# Minibinder variants against a CN hydrolase domain

The surface covered by this binder is a mostly helical stretch of a CN hydrolase domain-containing protein from Chloroflexota. Leucines, an alanine, a phenylalanine and a tryptophan lie there among several arginines.

Target sequence: MALQAVGNGAFGLPDLRSTAQGQIPDLTPRIRIVIQLIAIQMHWSPQDGSSPAAFIARMDGLMARAAERLDPREPALVAFPEDVGLLAALAVLPPGLRHQPTMAKAMAFALRQRFLPALYHRLRHRVSWARALLLAIQPRLVPLYLGTFSTLARKYRVVLVAGSAPLAALPYPSGSHPETLRPRGPAVYNTAALFGPDGSLIGLQRKVARIDLEGPQGLDLTAGSLEETRVFPTEAGRVGIAICLDAFAPESPVRERLAHLGAEILVQPSANPGPWTPEQQADWLRGAWAATVQEGRFAYAINPMMTGTLFDLAFYGQSALIARDVNLAPGDRGYRDIGPLPGFLAVAQRDDSEEILVARVPYPP

Starting minibinder, 83 residues: MKIYKINSKDKKKRFADLAFKVFGSDEIWDNMDAADDMAYLVRKVVYGEFDDEDYKKFLEAKEKYKDNKFIAEALDEFESLFD

Predicted structure:
Amino acid sequence: MALQAVGNGAFGLPDLRSTAQGQIPDLTPRIRIVIQLIAIQMHWSPQDGSSPAAFIARMDGLMARAAERLDPREPALVAFPEDVGLLAALAVLPPGLRHQPTMAKAMAFALRQRFLPALYHRLRHRVSWARALLLAIQPRLVPLYLGTFSTLARKYRVVLVAGSAPLAALPYPSGSHPETLRPRGPAVYNTAALFGPDGSLIGLQRKVARIDLEGPQGLDLTAGSLEETRVFPTEAGRVGIAICLDAFAPESPVRERLAHLGAEILVQPSANPGPWTPEQQADWLRGAWAATVQEGRFAYAINPMMTGTLFDLAFYGQSALIARDVNLAPGDRGYRDIGPLPGFLAVAQRDDSEEILVARVPYPP
Amino acid sequence: MKIYKINSKDKKKRFADLAFKVFGSDEIWDNMDAADDMAYLVRKVVYGEFDDEDYKKFLEAKEKYKDNKFIAEALDEFESLFD
Repeated sequence: MALQAVGNGAFGLPDLRSTAQGQIPDLTPRIRIVIQLIAIQMHWSPQDGSSPAAFIARMDGLMARAAERLDPREPALVAFPEDVGLLAALAVLPPGLRHQPTMAKAMAFALRQRFLPALYHRLRHRVSWARALLLAIQPRLVPLYLGTFSTLARKYRVVLVAGSAPLAALPYPSGSHPETLRPRGPAVYNTAALFGPDGSLIGLQRKVARIDLEGPQGLDLTAGSLEETRVFPTEAGRVGIAICLDAFAPESPVRERLAHLGAEILVQPSANPGPWTPEQQADWLRGAWAATVQEGRFAYAINPMMTGTLFDLAFYGQSALIARDVNLAPGDRGYRDIGPLPGFLAVAQRDDSEEILVARVPYPP
Repeated sequence: MKIYKINSKDKKKRFADLAFKVFGSDEIWDNMDAADDMAYLVRKVVYGEFDDEDYKKFLEAKEKYKDNKFIAEALDEFESLFD
């Protein structure tokens, strides 16, 4: 018995041979499967990471707003922005952290408050202070991040890309529950987690290309391996994840590999720590939009973007839902300074707001 | 090759107390270079690998931080713990 089949059976387009050209029409109705694509443009503030309960309630609130616009009988794919898991990291660090004026001072404050476990990791693994702090919080961060989004995927019965978080290696044998995964250093990756509607962890995708904030002078995150790039079968289609820069770096092989592996939907969780200039808008157009509309590699793309502030960092961007079939998305939408362009099912109205984008589309062809 | 060790039980406790004082302070985290240099030296002692080359680096750290009273005093106390 194939339990992975869509519950209402397969749907298709009308048979072109049933035209009025004198052939006997095919009167068998074709059942269409509709999927729902959702981008969460979250407006970030440090208060969202004031405690584990606050983080859980904030994520649940965003999902509740999304769910008000969904038909629970149809498959839904929801995506949160890159680095949403930094709020979970704040939530497992001591009070006072969120009041620090800069990332540098916040790091120093966190190290002072967690210096024993940070020192342990620094000495044992010979890593930077940033890496040592990230390793020190993994025992609390991993269960909070994975547990929150596992619970929400189950509660709202959605396929969920949980943005990303700074996670150590999580070796997971087939069938592992997310709460039992044990983080292993010394590497820490910018990692996207994907959950099924039963709350199961379908997979992890590590960011391959790093920006300067993620490098040794910043968070000291480890680059993921291209060979670990995966495509994940889901009830909404075959999902590939290219975190932010992975979708648009000029020599990025991630989106080509995802297309080669048969991804149908590209999810590009993003956090742009700077103004949403025409140059930045052009960079994002070269990512999921170009791969989907110009290159035809994917049927759909979901680009959730973070907005708001974290210490002295400010994030801006316009989230988007994108279709290859431009007849689903007539060219009356675009970014603030670039457009209109074909293929946008939805675009956030502002680059500094909290918005939830929803589109209903056919299951990928 | 000479290995500098802390063999006395009392001195090992004072070494741990010193590390706690240094890394528990605001001063060390306001000077991340000092945090790096202190972590290096502490690691070499903990693994029993503190040699003459490390002692040269220690002397360089004393000169580097001589104008920071807290760090300079910590380095002086650190030196006093070797047997």

All structures and effects on binding here are computed rather than measured, and reflect how a prediction judges each interface. Each variant is made from the best design so far, called the parent, and compared with it. Mutations always refer to binder residues.

## The binder's helical face

Problem: What does Asp26→Asn/Ala35→Glu, in helices 2 and 3, do to the starting design?

Solution: Predicted binding is reduced, and the start remains the parent. A negative charge leaves one helix and appears on another, but neither design is placed reliably on the target, so contacts cannot explain the result.

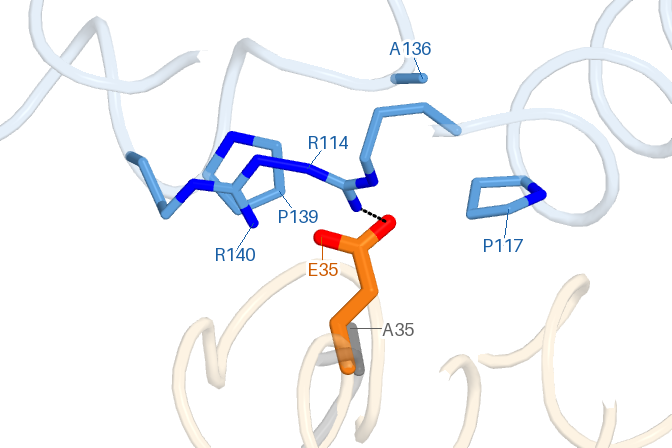
Ala35→Glu near target Arg114, Pro117 and Arg140, with the old binder laid onto the new pose (old side chain gray, new orange, target residues blue). These views use one predicted model apiece and draw its polar contacts as dashes; the discussion ignores those that don't recur across predictions.

Problem: How does Phe20→Met/Gly24→Leu, in helix 1, compare?

Solution: It ranks lower and is set aside. An aromatic ring becomes a flexible chain and a glycine gains bulk. With the binding geometry still uncertain, neither mutation can be singled out.

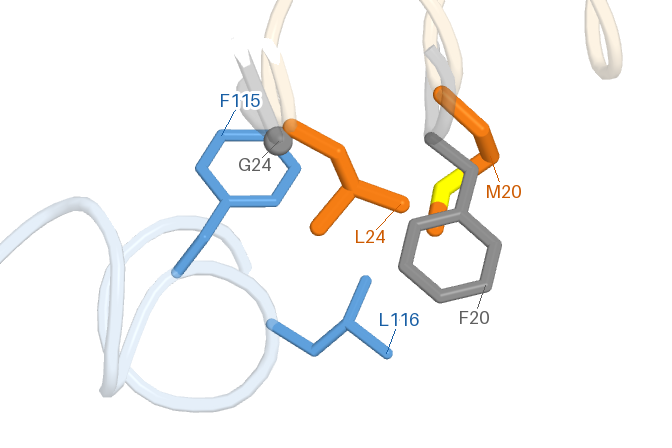
Phe20→Met/Gly24→Leu beside target Phe115 and Leu116.

Problem: What follows from Phe23→Val/Gly24→Tyr in the same helix?

Solution: The variant is expected to be a weaker binder, so the parent stays. Again there are no trustworthy contacts to read. Both helix 1 variants remove a phenylalanine and replace Gly24, and either kind of change could be the cost.

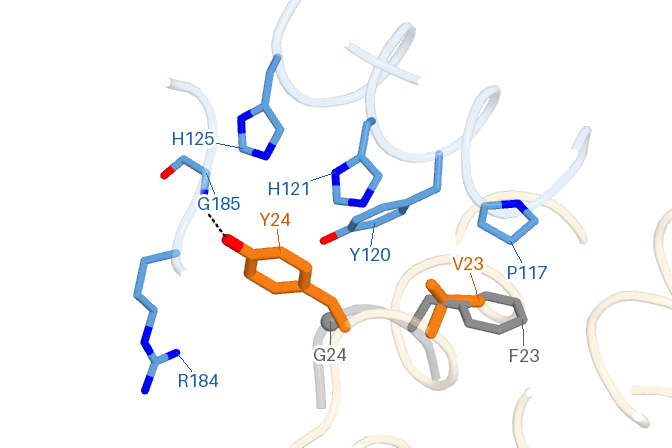
Phe23→Val/Gly24→Tyr near target Tyr120, His121 and His125, with the old binder laid onto the new pose.

Problem: How does the design respond to Asp26→Lys/Arg43→Ala, in helices 2 and 3?

Solution: The modelled interface improves greatly, and this variant becomes the parent. The binder, previously without a dependable position, now has one: Lys26 rests against target Arg112, while Ala43 grazes target Leu123 and Arg126.

Removing Arg43 may relieve crowding and repulsion near target Arg126. Lysine beside arginine is less intuitive, but its long hydrocarbon stem offers packing surface that aspartate lacks. The mutations arrive together, so the gain belongs to the pair.

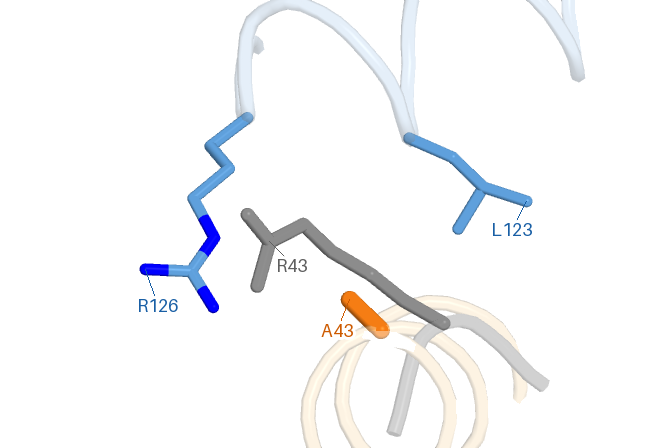
Arg43→Ala beside target Leu123 and Arg126.

## Helix 3 and the loops

Problem: What happens when Ala35→Gly removes a methyl group from helix 3?

Solution: Predicted binding falls sharply, and Ala35 is retained. In the parent it nestles against target Trp129 and hydrogen-bonds to it through the backbone; with glycine, the binder's placement becomes uncertain. Lost packing and a more flexible helix are both plausible causes.

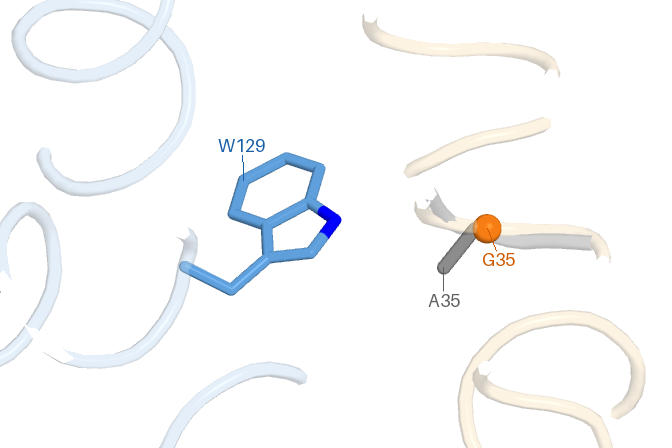
Ala35→Gly at target Trp129, with the variant laid onto the parent's pose.

Problem: Further along helix 3, what is the effect of Tyr40→Asn?

Solution: This variant ranks higher and is the new parent. Tyrosine only brushes target Arg122, whereas asparagine hydrogen-bonds to it. Binder Phe23 also gains packing with target Phe115, as does binder Trp29 with target Ala108. The compact amide can accept a hydrogen bond from arginine and may let the whole face settle closer.

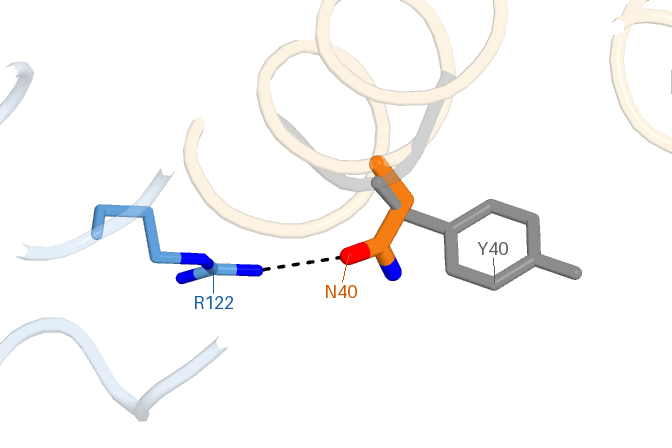
Tyr40→Asn beside target Arg122.

Problem: How does the loop variant Ser25→Glu/Glu49→Gln fare?

Solution: The modelled interface deteriorates badly, and neither mutation is kept. Position 25 makes only glancing contact with target Arg112 before and after. At position 49, a salt bridge to target Arg126 becomes a hydrogen bond. Losing that charge pairing is a likely cost, though its effect is not isolated.

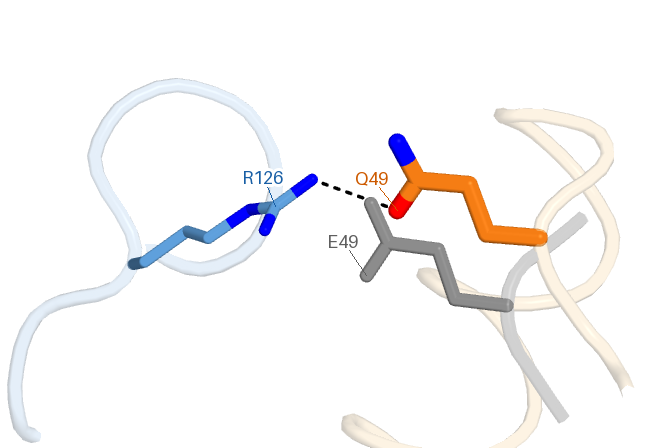
Glu49→Gln beside target Arg126.

Problem: Where does Asn40→Met/Val42→Ala, in helix 3, rank?

Solution: It ranks far lower than the parent, which stands. Methionine trades the hydrogen bond to target Arg122 for a faint contact, and alanine scarcely reaches target Leu123, against which valine packs.

Elsewhere, binder Phe23, Met32 and Tyr47 lose their packing with target Phe115, Leu111 and Leu123, respectively, although Tyr47 gains a hydrogen bond to the backbone of target Arg124. Together the mutations seem to shift how the binder sits.

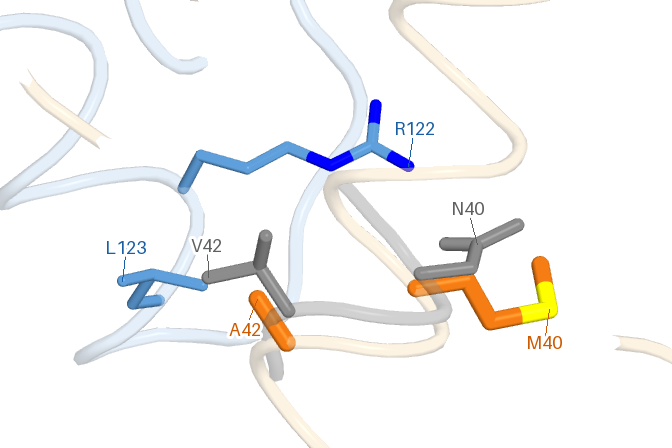
Asn40→Met/Val42→Ala beside target Arg122 and Leu123.

## Around target Arg122 and Trp129

Problem: Asp36→Glu keeps the charge on helix 3 and adds a methylene group. What is the result?

Solution: A much weaker binder is expected, so Asp36 stays. Both acids form a salt bridge with target Arg122, leaving the drop unexplained by contacts. Perhaps the longer chain fits the available space less comfortably.

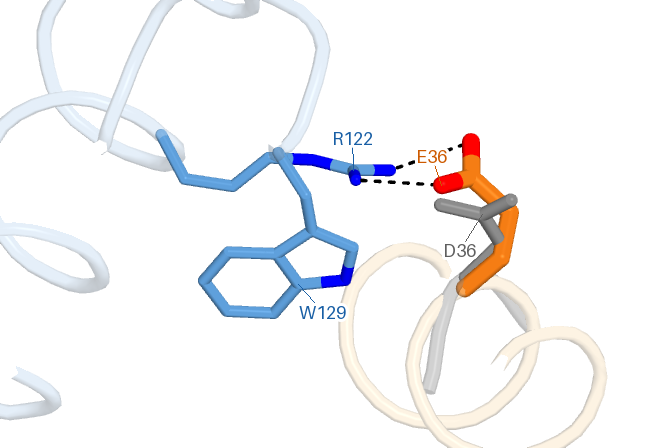
Asp36→Glu beside target Arg122 and Trp129.

Problem: What does Ala35→Arg do at the neighbouring position?

Solution: Predicted binding is greatly reduced, and the mutation is dropped. Alanine's close fit against target Trp129 gives way to an ill-defined complex. Arginine is probably too large here, and it would bring positive charge near target Arg122.

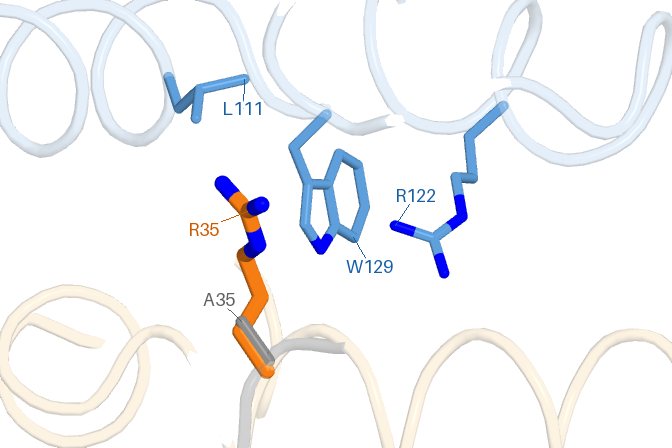
Ala35→Arg near target Leu111, Arg122 and Trp129, with the variant laid onto the parent's pose.

Problem: Met32→Val/Ala35→Phe keeps both helix 3 positions nonpolar. How does it compare?

Solution: It ranks far lower and is not carried forward. In the parent, Met32 lies against target Leu111 and joins Ala35 on target Trp129; the variant cannot be placed with confidence. Valine has less reach and suits helices less well, while phenylalanine needs much more room. Their effects are not separable, but the glycine and arginine variants also suggest an alanine-sized space at position 35.

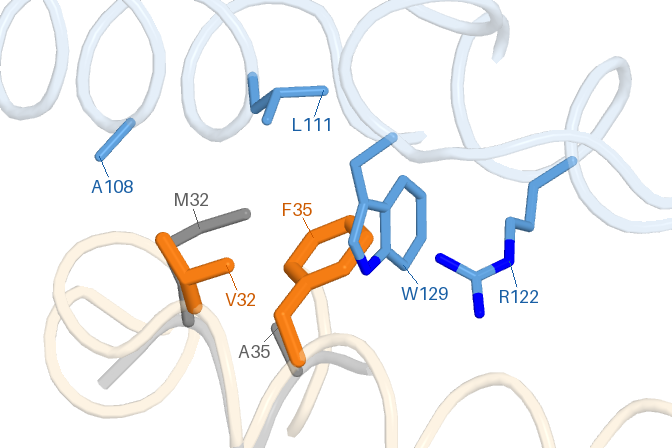
Met32→Val/Ala35→Phe near target Ala108, Leu111, Arg122 and Trp129, with the variant laid onto the parent's pose.

Problem: What comes of Asp36→Leu, which puts a nonpolar side chain of similar shape in place of the acid?

Solution: The modelled interface deteriorates severely, and the parent is kept. Leucine cannot form aspartate's salt bridge with target Arg122, and no reliable binding arrangement emerges. Shape alone appears insufficient here.

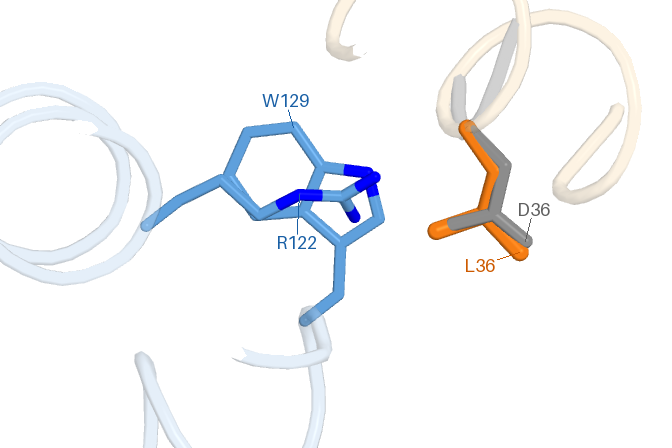
Asp36→Leu near target Arg122 and Trp129, with the variant laid onto the parent's pose.

## Along the target helix from Phe115 to Arg122

Problem: How does Phe20→Leu/Phe23→Met, in helix 1, affect the design?

Solution: This is expected to be a far weaker binder, so both phenylalanines remain. In the parent, Phe20 covers target Phe115 and Leu116, and Phe23 meets target Phe115, Leu119 and Trp129. The variant's position is unresolved. Since both replacements are hydrophobic, the broad, rigid ring probably matters at one or both sites.

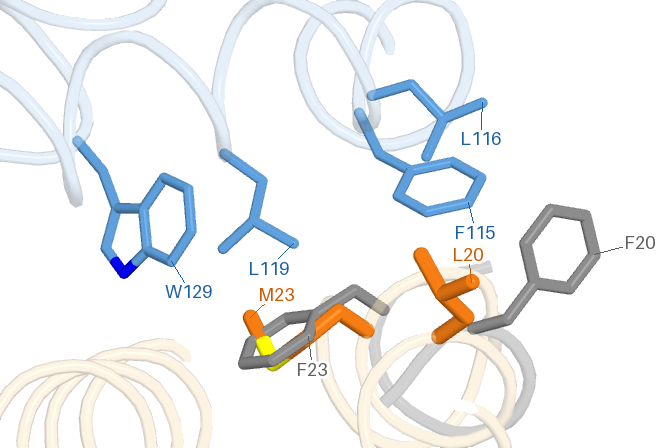
Phe20→Leu/Phe23→Met beside target Phe115, Leu116, Leu119 and Trp129.

Problem: Back in helix 3, what is the outcome of Asp36→Ala?

Solution: Predicted binding drops steeply, and the parent is unchanged. Alanine favors helices, but it removes the salt bridge to target Arg122, and the docking becomes uncertain. With glutamate and leucine also ranking far lower, this position seems to need both aspartate's charge and its short length.

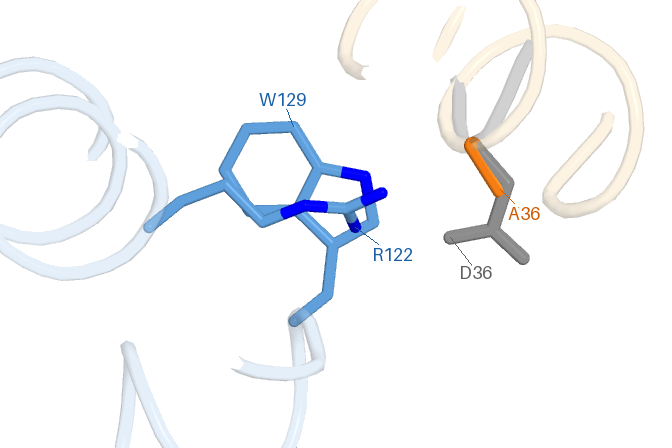
Asp36→Ala near target Arg122 and Trp129, with the variant laid onto the parent's pose.

Problem: One turn along the helix, how does Asn40→Trp perform?

Solution: The variant ranks lower, and Asn40 stays. The hydrogen bond to target Arg122 disappears, and tryptophan finds no consistent contact with the target. Aromatic rings can stack on arginine, but neither tyrosine nor tryptophan appears to do so from this position.

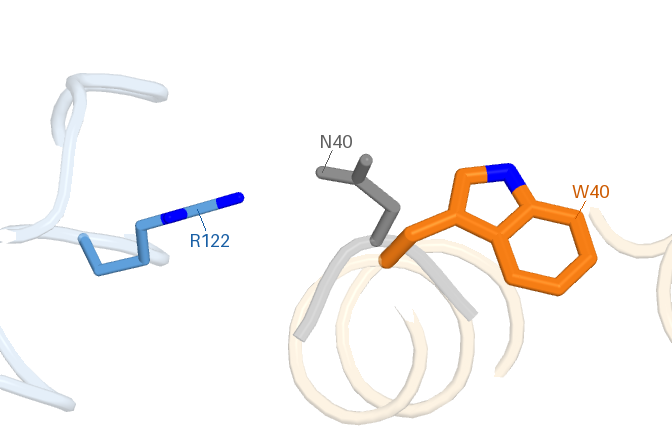
Asn40→Trp beside target Arg122.

Problem: What does Ala19→Ile change in helix 1?

Solution: Predicted binding is improved, and the mutation is kept. Alanine has no lasting contact with the target, whereas isoleucine just reaches target Leu119. It may extend the hydrophobic patch formed by binder Phe20 and Phe23, though so light a contact explains the gain only in part.

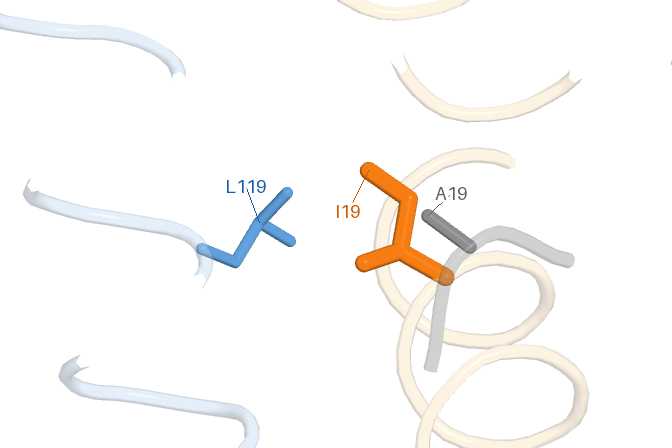
Ala19→Ile beside target Leu119.

## The whole interface

The best design overall carries Ala19→Ile/Asp26→Lys/Tyr40→Asn/Arg43→Ala. It ranks far higher than the start, and its interface is predicted with confidence.

Final sequence: MKIYKINSKDKKKRFADLIFKVFGSKEIWDNMDAADDMANLVAKVVYGEFDDEDYKKFLEAKEKYKDNKFIAEALDEFESLFD

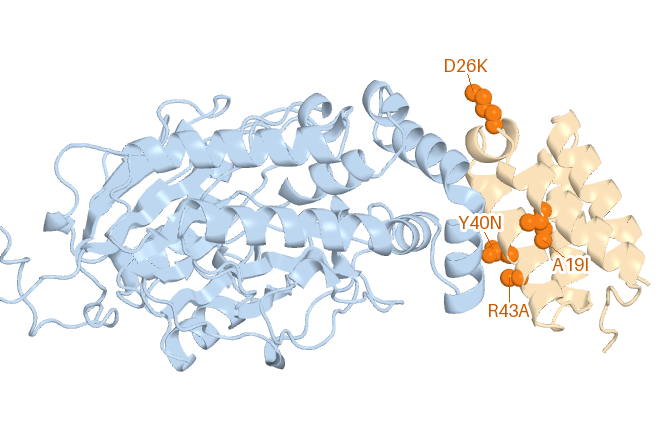
The final complex, with the target pale blue, the binder pale orange and side chains that differ from the start as orange spheres.

The predictions favor a closely fitted hydrophobic centre. Binder Phe20 and Phe23 supply aromatic rings around target Phe115, with Ile19 at the edge. Binder Trp29, Met32, Ala35 and Ala39 gather around target Trp129, and position 35 does best with alanine's small methyl group.

Around that centre, the favored design pairs target Arg122 with a short acid, Asp36, and a small amide, Asn40. Target Arg126 takes a salt bridge from binder Glu49 and packing from binder Tyr47. Target Arg112 meets the binder's Gly24 backbone and Lys26, whose benefit is seen only together with Ala43.

The predictions argue against resizing binder position 35, lengthening or neutralizing Asp36, and putting bulky side chains at position 40. Less directly, paired mutations caution against replacing the helix 1 phenylalanines or Gly24, shortening Met32 or Val42, and removing the charge of Glu49.